# A nanobody interface on a bacterial sigma factor

One leucine stood out on the target, a bacterial RNA polymerase sigma factor of the sigma-70 family, because two loops of the starting nanobody converged on it. All structures and binding effects described here came from computational prediction, and none from experiment.

Target sequence: MIDEKILVWKFNRGSKDALRQLYEKYKDDLLGLAITLLRDRSLAEDVVHDVFVSFAGMTGSFRLNGTLKGYLSTCVANAARDRNRLRSRRDVGLDAAEGMQSDSGDPIEHAIDGEQSGRLTQLLGHIAYEQREVIVLHLHQEMRFKEIAEALGISINTAQSRYRYGLDKLRSIMNSMVTK

Starting nanobody: EVQLVESGGGLVQAGDSLRLSCTASGRGIGKRLMAWFRQAPGKEREFVSVILGVLGVTDYADSVRGRFSISADSAKNTVYLQMNSLKPEDTAVYYCAVGRGLANYNNIRPSQFKHWGQGTQVTVSS

Here is the predicted structure of the unmutated complex.
């Protein structure tokens, strides 16, 4: 926290080195977030790049309210949601309603590479995008439900329901795999 | 801020059992990735076991699979490592670590964990 506040202060005063340090500090974490949401490394890289380009353009005008990780995570989540909406023309209803039908043959989804295709990441592909979004923001980015609700423009009750329902689906899938 | 305190280490003979505990202060452990690592003299810190309590996911290094069991008690904010059929090769300092809840389980590395305990010595004599 203290280091982050110092780097943000230097960034706002025009330090290119502070910007580079902030980028290096968060790039891998934000890329992991975007990959998990989009399940497409190329799109995830574009999202993270665009977020940092926009952030760099705010030198001198950026006001940190809360944590920089929380701010950047919100930016990535919103950009990823926009990219997912544009991509999901064929199966908008399926992605929102089923979530577990990632193996339904969505032709625009790309395979996650070996390093990014861990068991839990694969399981997240079986739940609806909206549930995956809340789960990842809450568990990976460590955001509180109030913060998630504000970031996504939904009620706290909706965020909590998406989290709980998504977790229940994940547990069910995992339990069937263990008993096998 | 999270602080981790390990306990339960000691000197035992080959074939014995030992139970390690790791109690976290601060944030709850159920939504976080909790792991045990170990480091023998002159060797790198190596993965032993991991648990994500909210999903009930556990995993183990091949060298301990079937002998060690990880569990968590969210009410006590404590993670346990039950070590059965101990071998001299298990001699090490055992460390508890906490990381983010959606780390890649296929390749658990120390770099995924931000907070570490001080370690507890386990010595297995032949």
């Amino acid at each position: 926290m203290i280091d982050e506040k110092i780097l943000v202060w230097k960034f706002n005063r025009g330090s290119k080195d502070a910007l580079r340090q902030l980028y290096e500090k968060y790039k891998d974490d934000l890329l992991g977030l975007a990959i998990t949401l989009l399940r497409d490394r190329s799109l995830a890289e574009d999202v993270v790049h665009d977020v940092f380009v926009s952030f760099a353009g705010m030198t001198g005008s950026f006001r940190l309210n809360g944590t920089l990780k929380g701010y950047l995570s919100t930016c990535v989540a919103n950009a990823a949601r926009d990219r997912n909406r544009l991509r999901s023309r064929r199966d908008v209803g399926l992605d929102a309603a089923e979530g577990m039908q990632s193996d339904s043959g969505d032709p625009i989804e790309h395979a996650i590479d070996g390093e990014q295709s861990g068991r839990l990441t694969q399981l997240l592909g079986h739940i609806a995008y909206e549930q995956r979004e809340v789960i990842v923001l809450h568990l990976h980015q460590e955001m509180r439900f109030k913060e998630i609700a504000e970031a996504l423009g939904i009620s706290i009750n909706t965020a909590q329901s998406r989290y709980r329902y998504g977790l229940d689906k994940l547990r069910s899938i995992m339990n069937s795999m263990v008993t096998k | 801020e999270v602080q981790l305190v390990e306990s339960g280490g000691g000197l035992v003979q080959a074939g014995d059992s030992l139970r390690l505990s790791c109690t976290a202060s601060g944030r709850g452990i159920g939504k976080r990735l909790m792991a045990w690592f170990r480091q023998a003299p002159g060797k790198e810190r190596e993965f032993v076991s991991v648990i994500l309590g909210v999903l009930g996911v556990t995993d183990y290094a091949d060298s301990v699979r079937g002998r060690f069991s990880i569990s968590a008690d969210s009410a006590k904010n404590t993670v346990y490592l039950q070590m059965n059929s101990l071998k001299p090769e298990d001699t090490a300092v055992y460390y508890c670590a906490v990381g983010r809840g959606l780390a890649n389980y296929n390749n658990i590395r120390p770099s995924q964990f931000k907070h570490w305990g001080q370690g507890t010595q386990v010595t297995v004599s032949s």

With each chain numbered sequentially, this leucine was the target's Leu120, met by the binder's CDR2 and CDR3 loops. Each mutant was built on, and compared with, the best design so far, called the incumbent. Mutated residues below belong to the binder, and their contact partners to the target.

## The polar rim and the surface around Leu120

The first mutant was Lys31→Val/Arg100→Leu. In CDR1, Lys31 had hydrogen-bonded to His138 and rested against Leu139; in CDR3, Arg100 had formed a salt bridge with Asp29, near the like-charged Lys69, and lain against His140 and Glu142. This mutant was predicted to underperform the incumbent and had no reliable pose. Leucine cannot pair with an aspartate, which may have contributed.

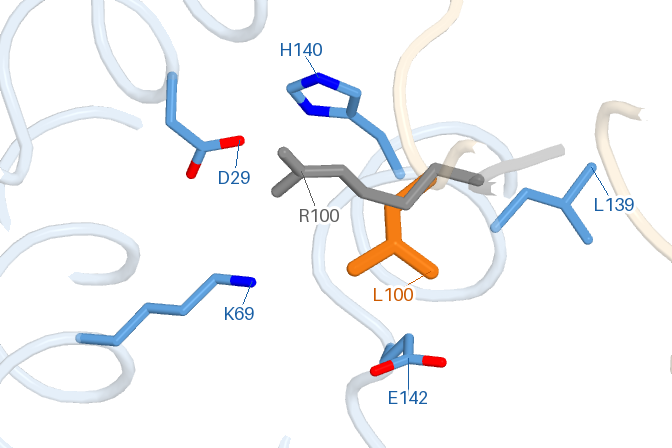
Arg100→Leu near target Asp29, Lys69, His140 and Glu142, with the old side chain gray, the new one orange and target residues blue. Here and below, any dashes link polar atoms that lie close in one sampled model; the text counts only contacts that most of the models share.

Leu52→Lys/Asn104→Gln/Tyr105→Asp/Asn106→Leu altered CDR2 and CDR3. Leu52 had grazed Leu120, Asn104 had hydrogen-bonded to the Glu115 backbone, and Tyr105 and Asn106 had rested on Leu120 and Gly118, respectively. Once these mutations were introduced, the predicted interaction weakened. No dependable pose emerged, perhaps because charges now replaced residues bordering the nonpolar Leu120.

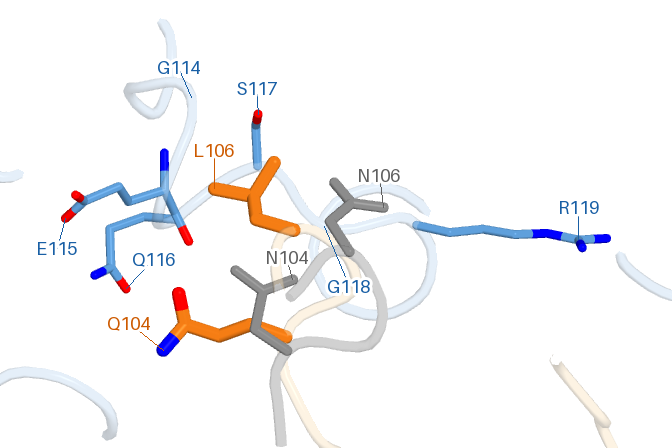
Asn104→Gln/Asn106→Leu near target Glu115, Ser117 and Gly118, with the mutant laid onto the earlier pose.

In Leu55→Ile/Asn106→Asp, the CDR2 leucine had contacted Leu120, Leu167, Leu170 and Met174, and the asparagine Gly118. The pair was predicted to benefit binding and became the incumbent. Ile55 kept Leu167 and Leu170, Asp106 only brushed Ser117 and Gly118, and binder Leu102 lost touch with target His140. These thinner contacts did not explain the gain.

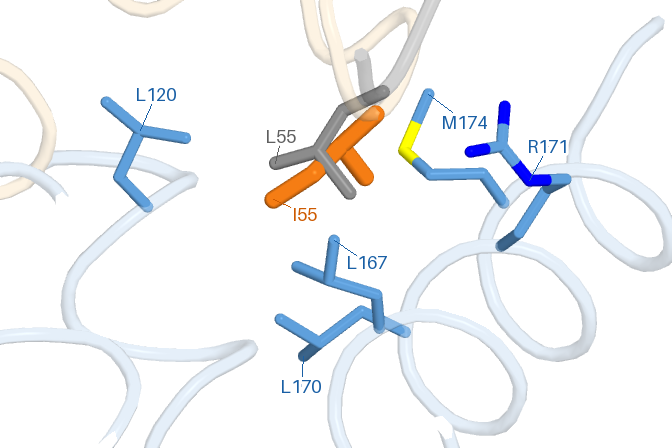
Leu55→Ile among target Leu120, Leu167, Leu170 and Met174.

Leu102→Val/Ala103→Ile changed adjacent CDR3 residues, of which Leu102 had nestled against Leu120, Ile135 and Leu139 while Ala103 skimmed His140. The pair left the modelled interaction about the same and was not retained. Val102 contacted Leu120 and His140, and Ile103 remained peripheral, suggesting that a smaller hydrophobic residue could serve at 102.

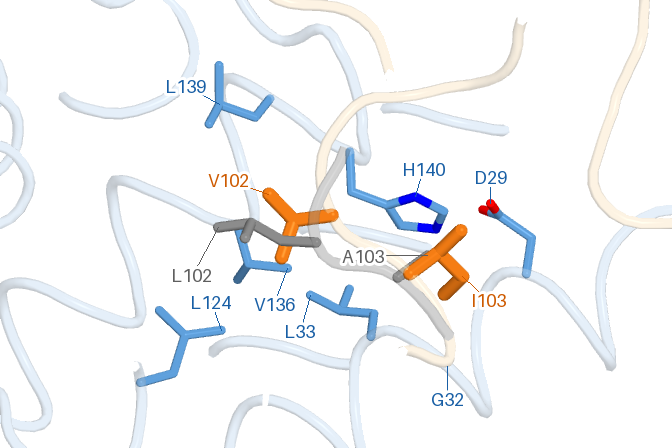
Leu102→Val/Ala103→Ile near target Val136, Leu139 and His140.

## Leu139 and its surroundings

In Asp59→Ser/Gly101→Leu, Asp59 of CDR2 had only grazed Arg119, whereas Gly101 had made a backbone-to-backbone hydrogen bond with Leu139. Predicted binding went down, and the mutant could not be placed with confidence. Such a close main-chain approach may leave little room for a side chain at 101.

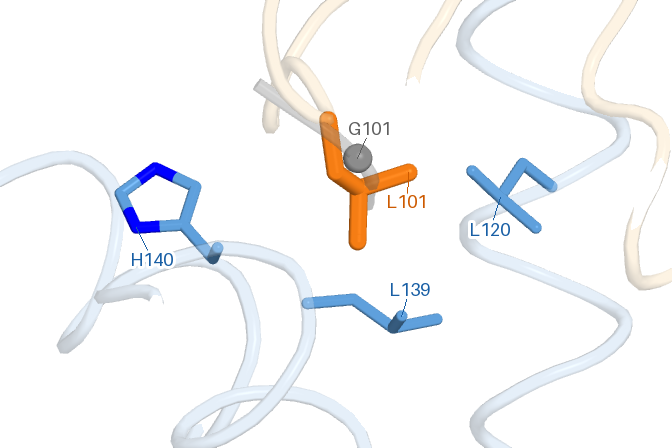
Gly101→Leu beside target Leu120, Leu139 and His140.

Lys31→Trp/Thr58→Glu replaced the lysine lying against His138 and Leu139 and a CDR2 threonine with a backbone-mediated hydrogen bond to Arg119. Predicted affinity weakened greatly. Without a reliable pose, crowding by the bulky indole was plausible but could not be separated from the effect of the glutamate.

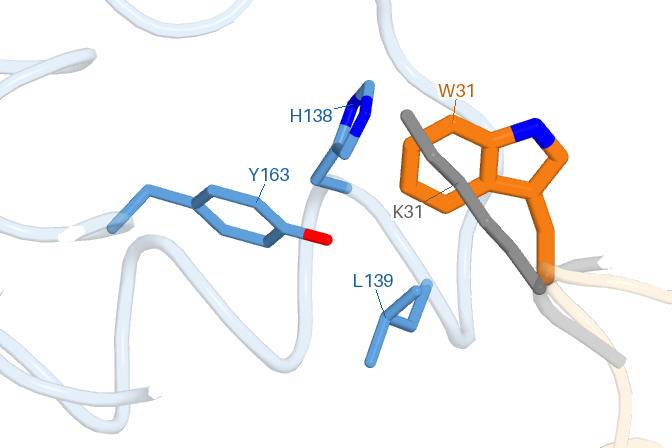
Lys31→Trp near target His138, Leu139 and Tyr163.

Leu102→Arg/Tyr105→Leu exchanged two residues that had shared Leu120, with Leu102 also reaching Ile135 and Leu139. This mutant fell far short of the incumbent in predicted binding and found no settled pose. Burying a charge among aliphatic side chains was a likely cost, possibly compounded by loss of the aromatic ring.

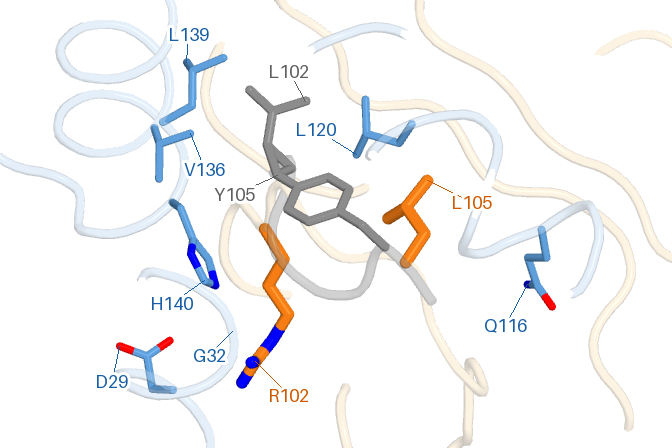
Leu102→Arg/Tyr105→Leu near target Leu120, Val136 and Leu139.

## The Leu167–Met174 helix and the flanks of the site

Val54→Ala/Val57→Ala shortened two CDR2 side chains. Val54 had formed a backbone-mediated hydrogen bond with Arg171, and Val57 had leaned on Met174. With both alanines in place, the modelled interaction strengthened, and this mutant became the incumbent. Both contacts survived, while binder Leu52 gained packing against Leu120 and binder Ile55 against Arg171 and Met174. The smaller residues probably let the loop settle closer to the helix.

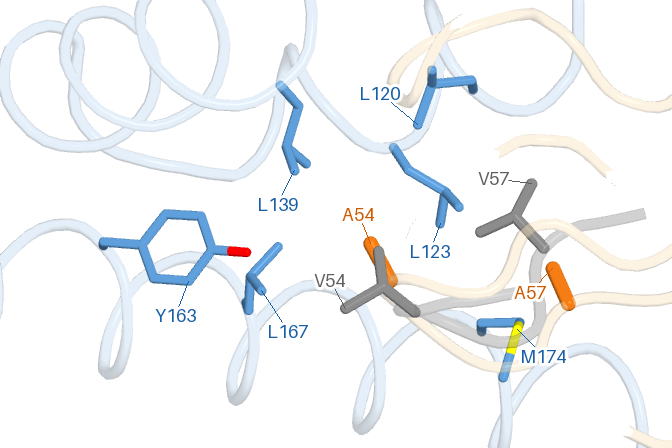
Val54→Ala/Val57→Ala near target Leu139, Leu167 and Met174.

Arg27→Ser/Asp59→Tyr/Leu102→Ile/Asn104→Glu spanned all three loops. Arg27 of CDR1 had paired with Glu142, Asp59 had no lasting partner, and Leu102 had contacted Leu120, Ile135, Val136, Leu139 and His140. Asn104 by now hydrogen-bonded to the backbone of Glu115, Arg119, Leu120 and Thr121, and to the Thr121 side chain. The combination was predicted to be severely detrimental and gave no trustworthy pose. Losing the salt bridge or the hydrogen-bond-donating amide could each have been responsible.

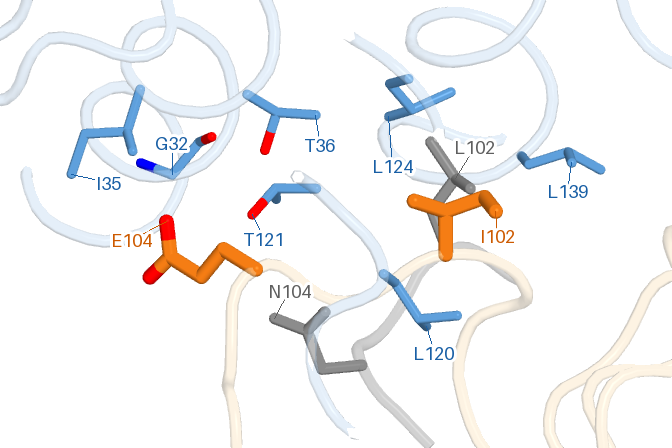
Leu102→Ile/Asn104→Glu near target Leu120, Thr121 and Leu139.

Ala103→Leu/Asn107→Arg enlarged two CDR3 residues; Ala103 had brushed Leu120, and Asn107 had no regular contact. The pair weakened the computed interaction. Leu103 settled against Leu120, but Arg107 found no partner and the pose shifted. Binder Ile55 exchanged Met174 for Leu167, binder Arg27 and Leu52 lost Glu142 and Leu120, respectively, and binder Arg65 approached the like-charged target Arg119. The rearrangement seemingly cost more than the added packing returned.

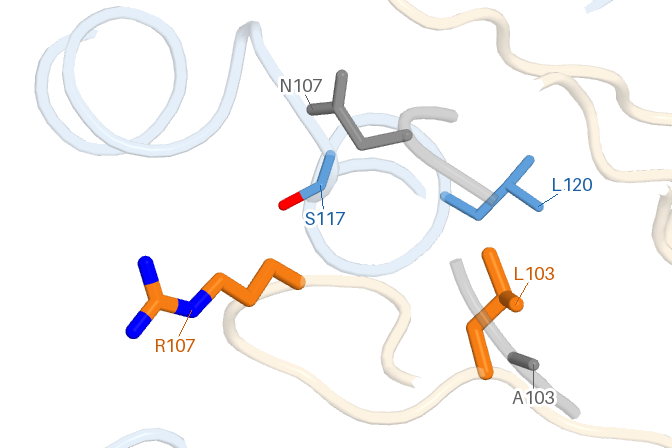
Ala103→Leu/Asn107→Arg near target Ser117 and Leu120.

## The His138–Glu142 segment and outlying loop positions

In Arg27→Tyr/Lys31→Met/Gly56→Val/Leu102→Lys, the original residues had supplied, in order, the Glu142 salt bridge, contacts with His138 and Leu139, a glancing touch on Met174, and the hydrophobic packing around Leu120 and Leu139. Predicted binding dropped steeply, with no credible pose. As with arginine, a charge at 102 probably suited its nonpolar surroundings poorly, although the other mutations confounded this reading.

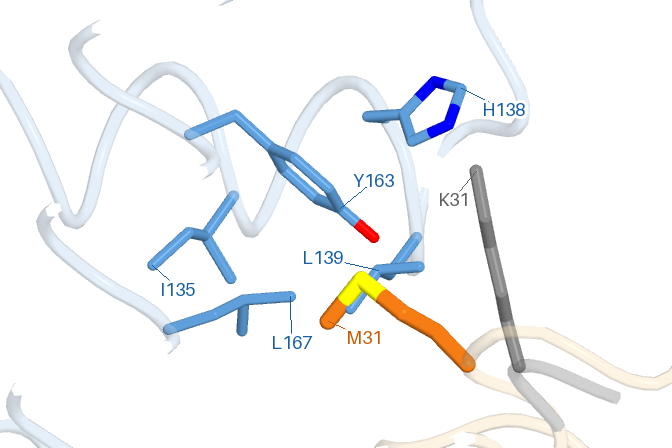
Lys31→Met near target His138, Leu139 and Tyr163, with the mutant laid onto the earlier pose.

Ala54→Ser/Arg100→Ser put serines in place of the alanine linked to Arg171 and the arginine that held Asp29 and hydrogen-bonded to the His140 backbone. Predicted affinity was much weaker, and no pose was convincing. Serine at 100, uncharged and short, was unlikely to span those partners.

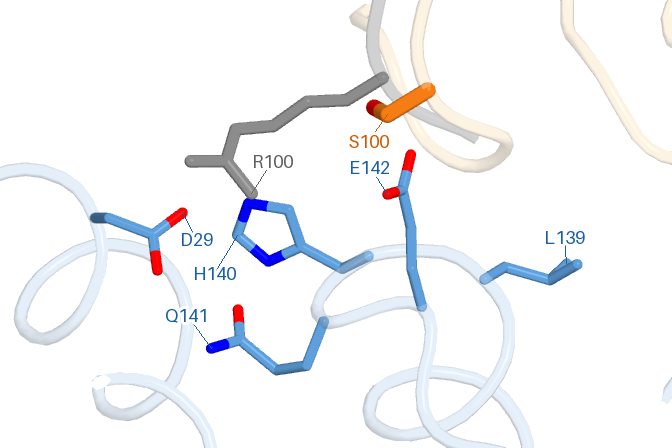
Arg100→Ser near target Asp29, His140 and Gln141.

Gly30→Ser/Pro110→Glu concerned CDR1 and CDR3 positions that had no persistent contact with the target. The mutant outperformed the incumbent in predicted binding and replaced it. Neither new residue engaged the target, so contacts offered no explanation; an effect on loop conformation was one possibility.

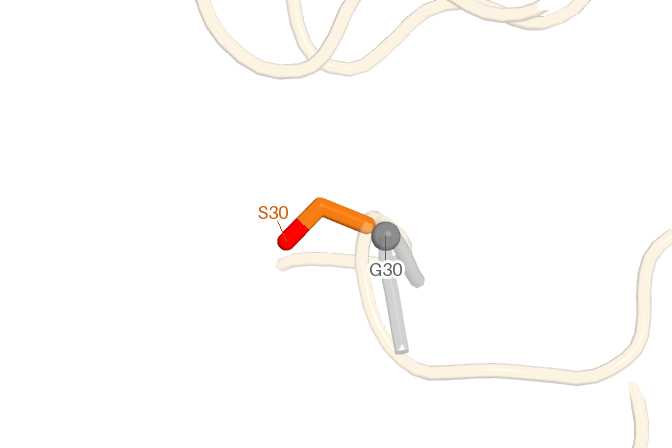
Gly30→Ser, with no target residue near enough to be drawn.

The next mutant was Lys31→Thr/Leu33→Ser/Ala103→Leu/Asn107→Arg. Lys31 had bonded to His138 and touched Leu139, Ala103 had skimmed Leu120, and the other two had lacked stable partners. Once these mutations were made, the predicted interaction strengthened, and all were carried forward. Thr31 kept only Leu139, so the His138 bond appeared dispensable. Ser33 made no steady contact and Leu103 just grazed Leu120, but Arg107 now lay on Gly118 and bonded to the Gly114 backbone.

Elsewhere, binder Ala54, Arg100 and Tyr105 gained Leu167, Gln141 and Leu123, respectively, while binder Leu52 lost Leu120. The same mutations at 103 and 107 had been unfavorable earlier, so their effect seemed to depend on the accompanying CDR1 changes or the inherited Ser30 and Glu110.

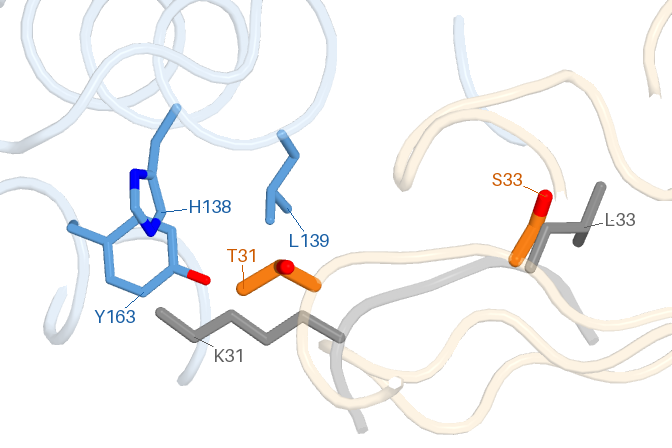
Lys31→Thr/Leu33→Ser near target His138, Leu139 and Tyr163.

## The target surface beneath CDR3

In Arg32→Glu/Tyr105→Ile, Arg32 of CDR1 had by then only marginal contact with Glu142, while Tyr105 had covered Arg119, Leu120 and Leu123. The pair was predicted to be highly detrimental. Neither replacement held a contact, and the pose moved. Binder Thr31, Ile55 and Arg100 lost Leu139, Met174 and Gln141, respectively, despite new contacts that included a salt bridge from binder Lys114 to Glu142. Both the missing ring and an acid introduced near Glu142 may have contributed.

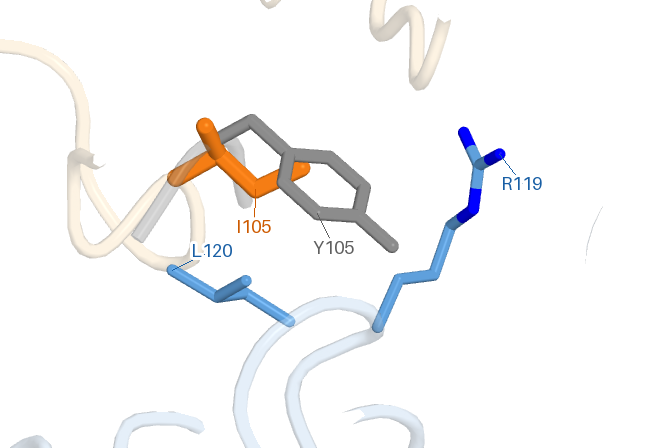
Tyr105→Ile near target Arg119 and Leu120, with the old binder laid onto the new pose.

Arg100→Leu/Tyr105→Trp replaced the arginine engaging Asp29, His140 and Gln141 and the tyrosine covering Arg119, Leu120 and Leu123. These mutations greatly weakened the modelled interaction. Leu100 merely rested on Glu142, Trp105 missed Leu123, and binder Asn104 lost its bonds to the backbone of Glu115, Leu120 and Thr121. A new salt bridge from binder Asp106 to Arg119 apparently could not offset the damage to the polar network.

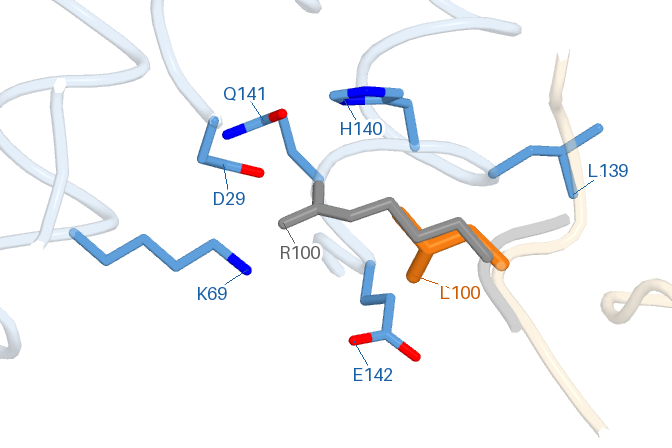
Arg100→Leu near target Asp29, His140, Gln141 and Glu142.

Arg100→Gly/Asp106→Asn removed the same arginine and reverted an aspartate that had lain against Gly118 and Arg119, bonding to the latter's backbone. Predicted binding fell sharply, without a reliable pose. Because the starting design had docked with Asn106, the missing arginine was the likelier cause.

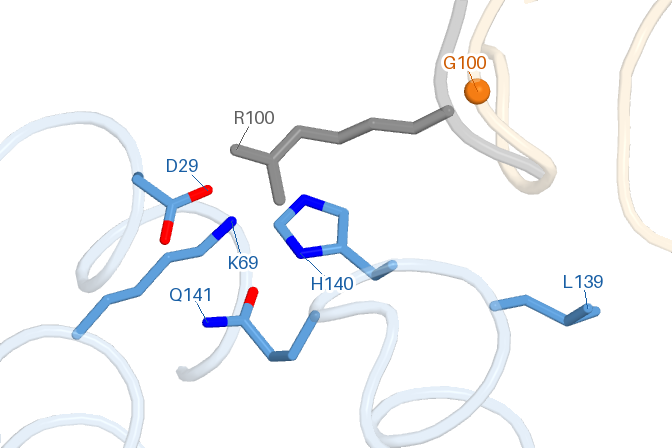
Arg100→Gly near target Asp29, Lys69, His140 and Gln141.

Gly101→Ala/Leu102→Met altered the glycine bonded to the Leu139 backbone and the leucine seated against Leu120, Ile135, Val136 and Leu139. Predicted affinity declined markedly, and no pose could be trusted. Even a methyl group at 101 may have been too much, or the longer, unbranched methionine may have fitted poorly.

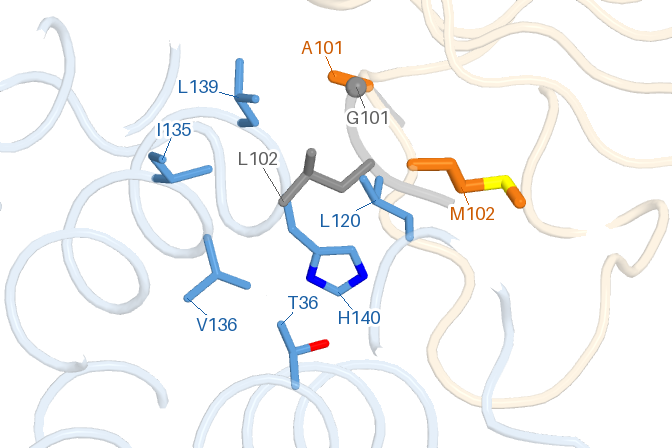
Gly101→Ala/Leu102→Met near target Leu120, Ile135, Val136 and Leu139.

## The best design and the preferences of the site

The best design combined Leu55→Ile/Asn106→Asp, Val54→Ala/Val57→Ala, Gly30→Ser/Pro110→Glu and Lys31→Thr/Leu33→Ser/Ala103→Leu/Asn107→Arg. It was predicted to bind far better than the starting nanobody, with a confidently modelled interface.

Its sequence: EVQLVESGGGLVQAGDSLRLSCTASGRGISTRSMAWFRQAPGKEREFVSVILGAIGATDYADSVRGRFSISADSAKNTVYLQMNSLKPEDTAVYYCAVGRGLLNYDRIRESQFKHWGQGTQVTVSS

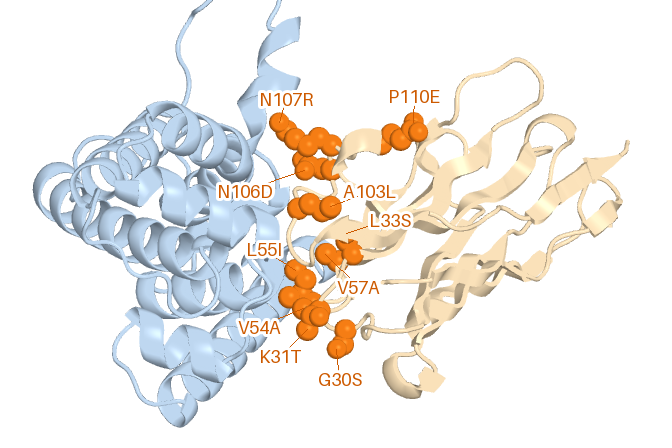
The whole final complex, with the target pale blue, the binder pale orange and side chains that differ from the start as orange spheres.

Since mutations always came in groups, preferences at single positions remained inferences. The predictions favored a binder anchored by CDR3: arginine at 100 for target Asp29, His140 and Gln141, glycine at 101 against the Leu139 backbone, and leucine, or possibly valine, at 102 in the hydrophobic patch around Leu120. They also favored asparagine at 104 for the target backbone between Glu115 and Thr121, and tyrosine at 105 over Arg119, Leu120 and Leu123.

Around this core, the predictions favored alanines at binder positions 54 and 57 flanking isoleucine at 55 on the Leu167–Met174 helix, and Arg27 opposite target Glu142. Binder Thr31 suited target Leu139, and binder Asp106 and Arg107 suited the Gly114–Arg119 stretch, at least in the final context. The changes to avoid, on these predictions, were a charge at binder position 102, any side chain at 101, a bulky ring at 31, and replacement of Arg27, Arg100, Asn104 or Tyr105.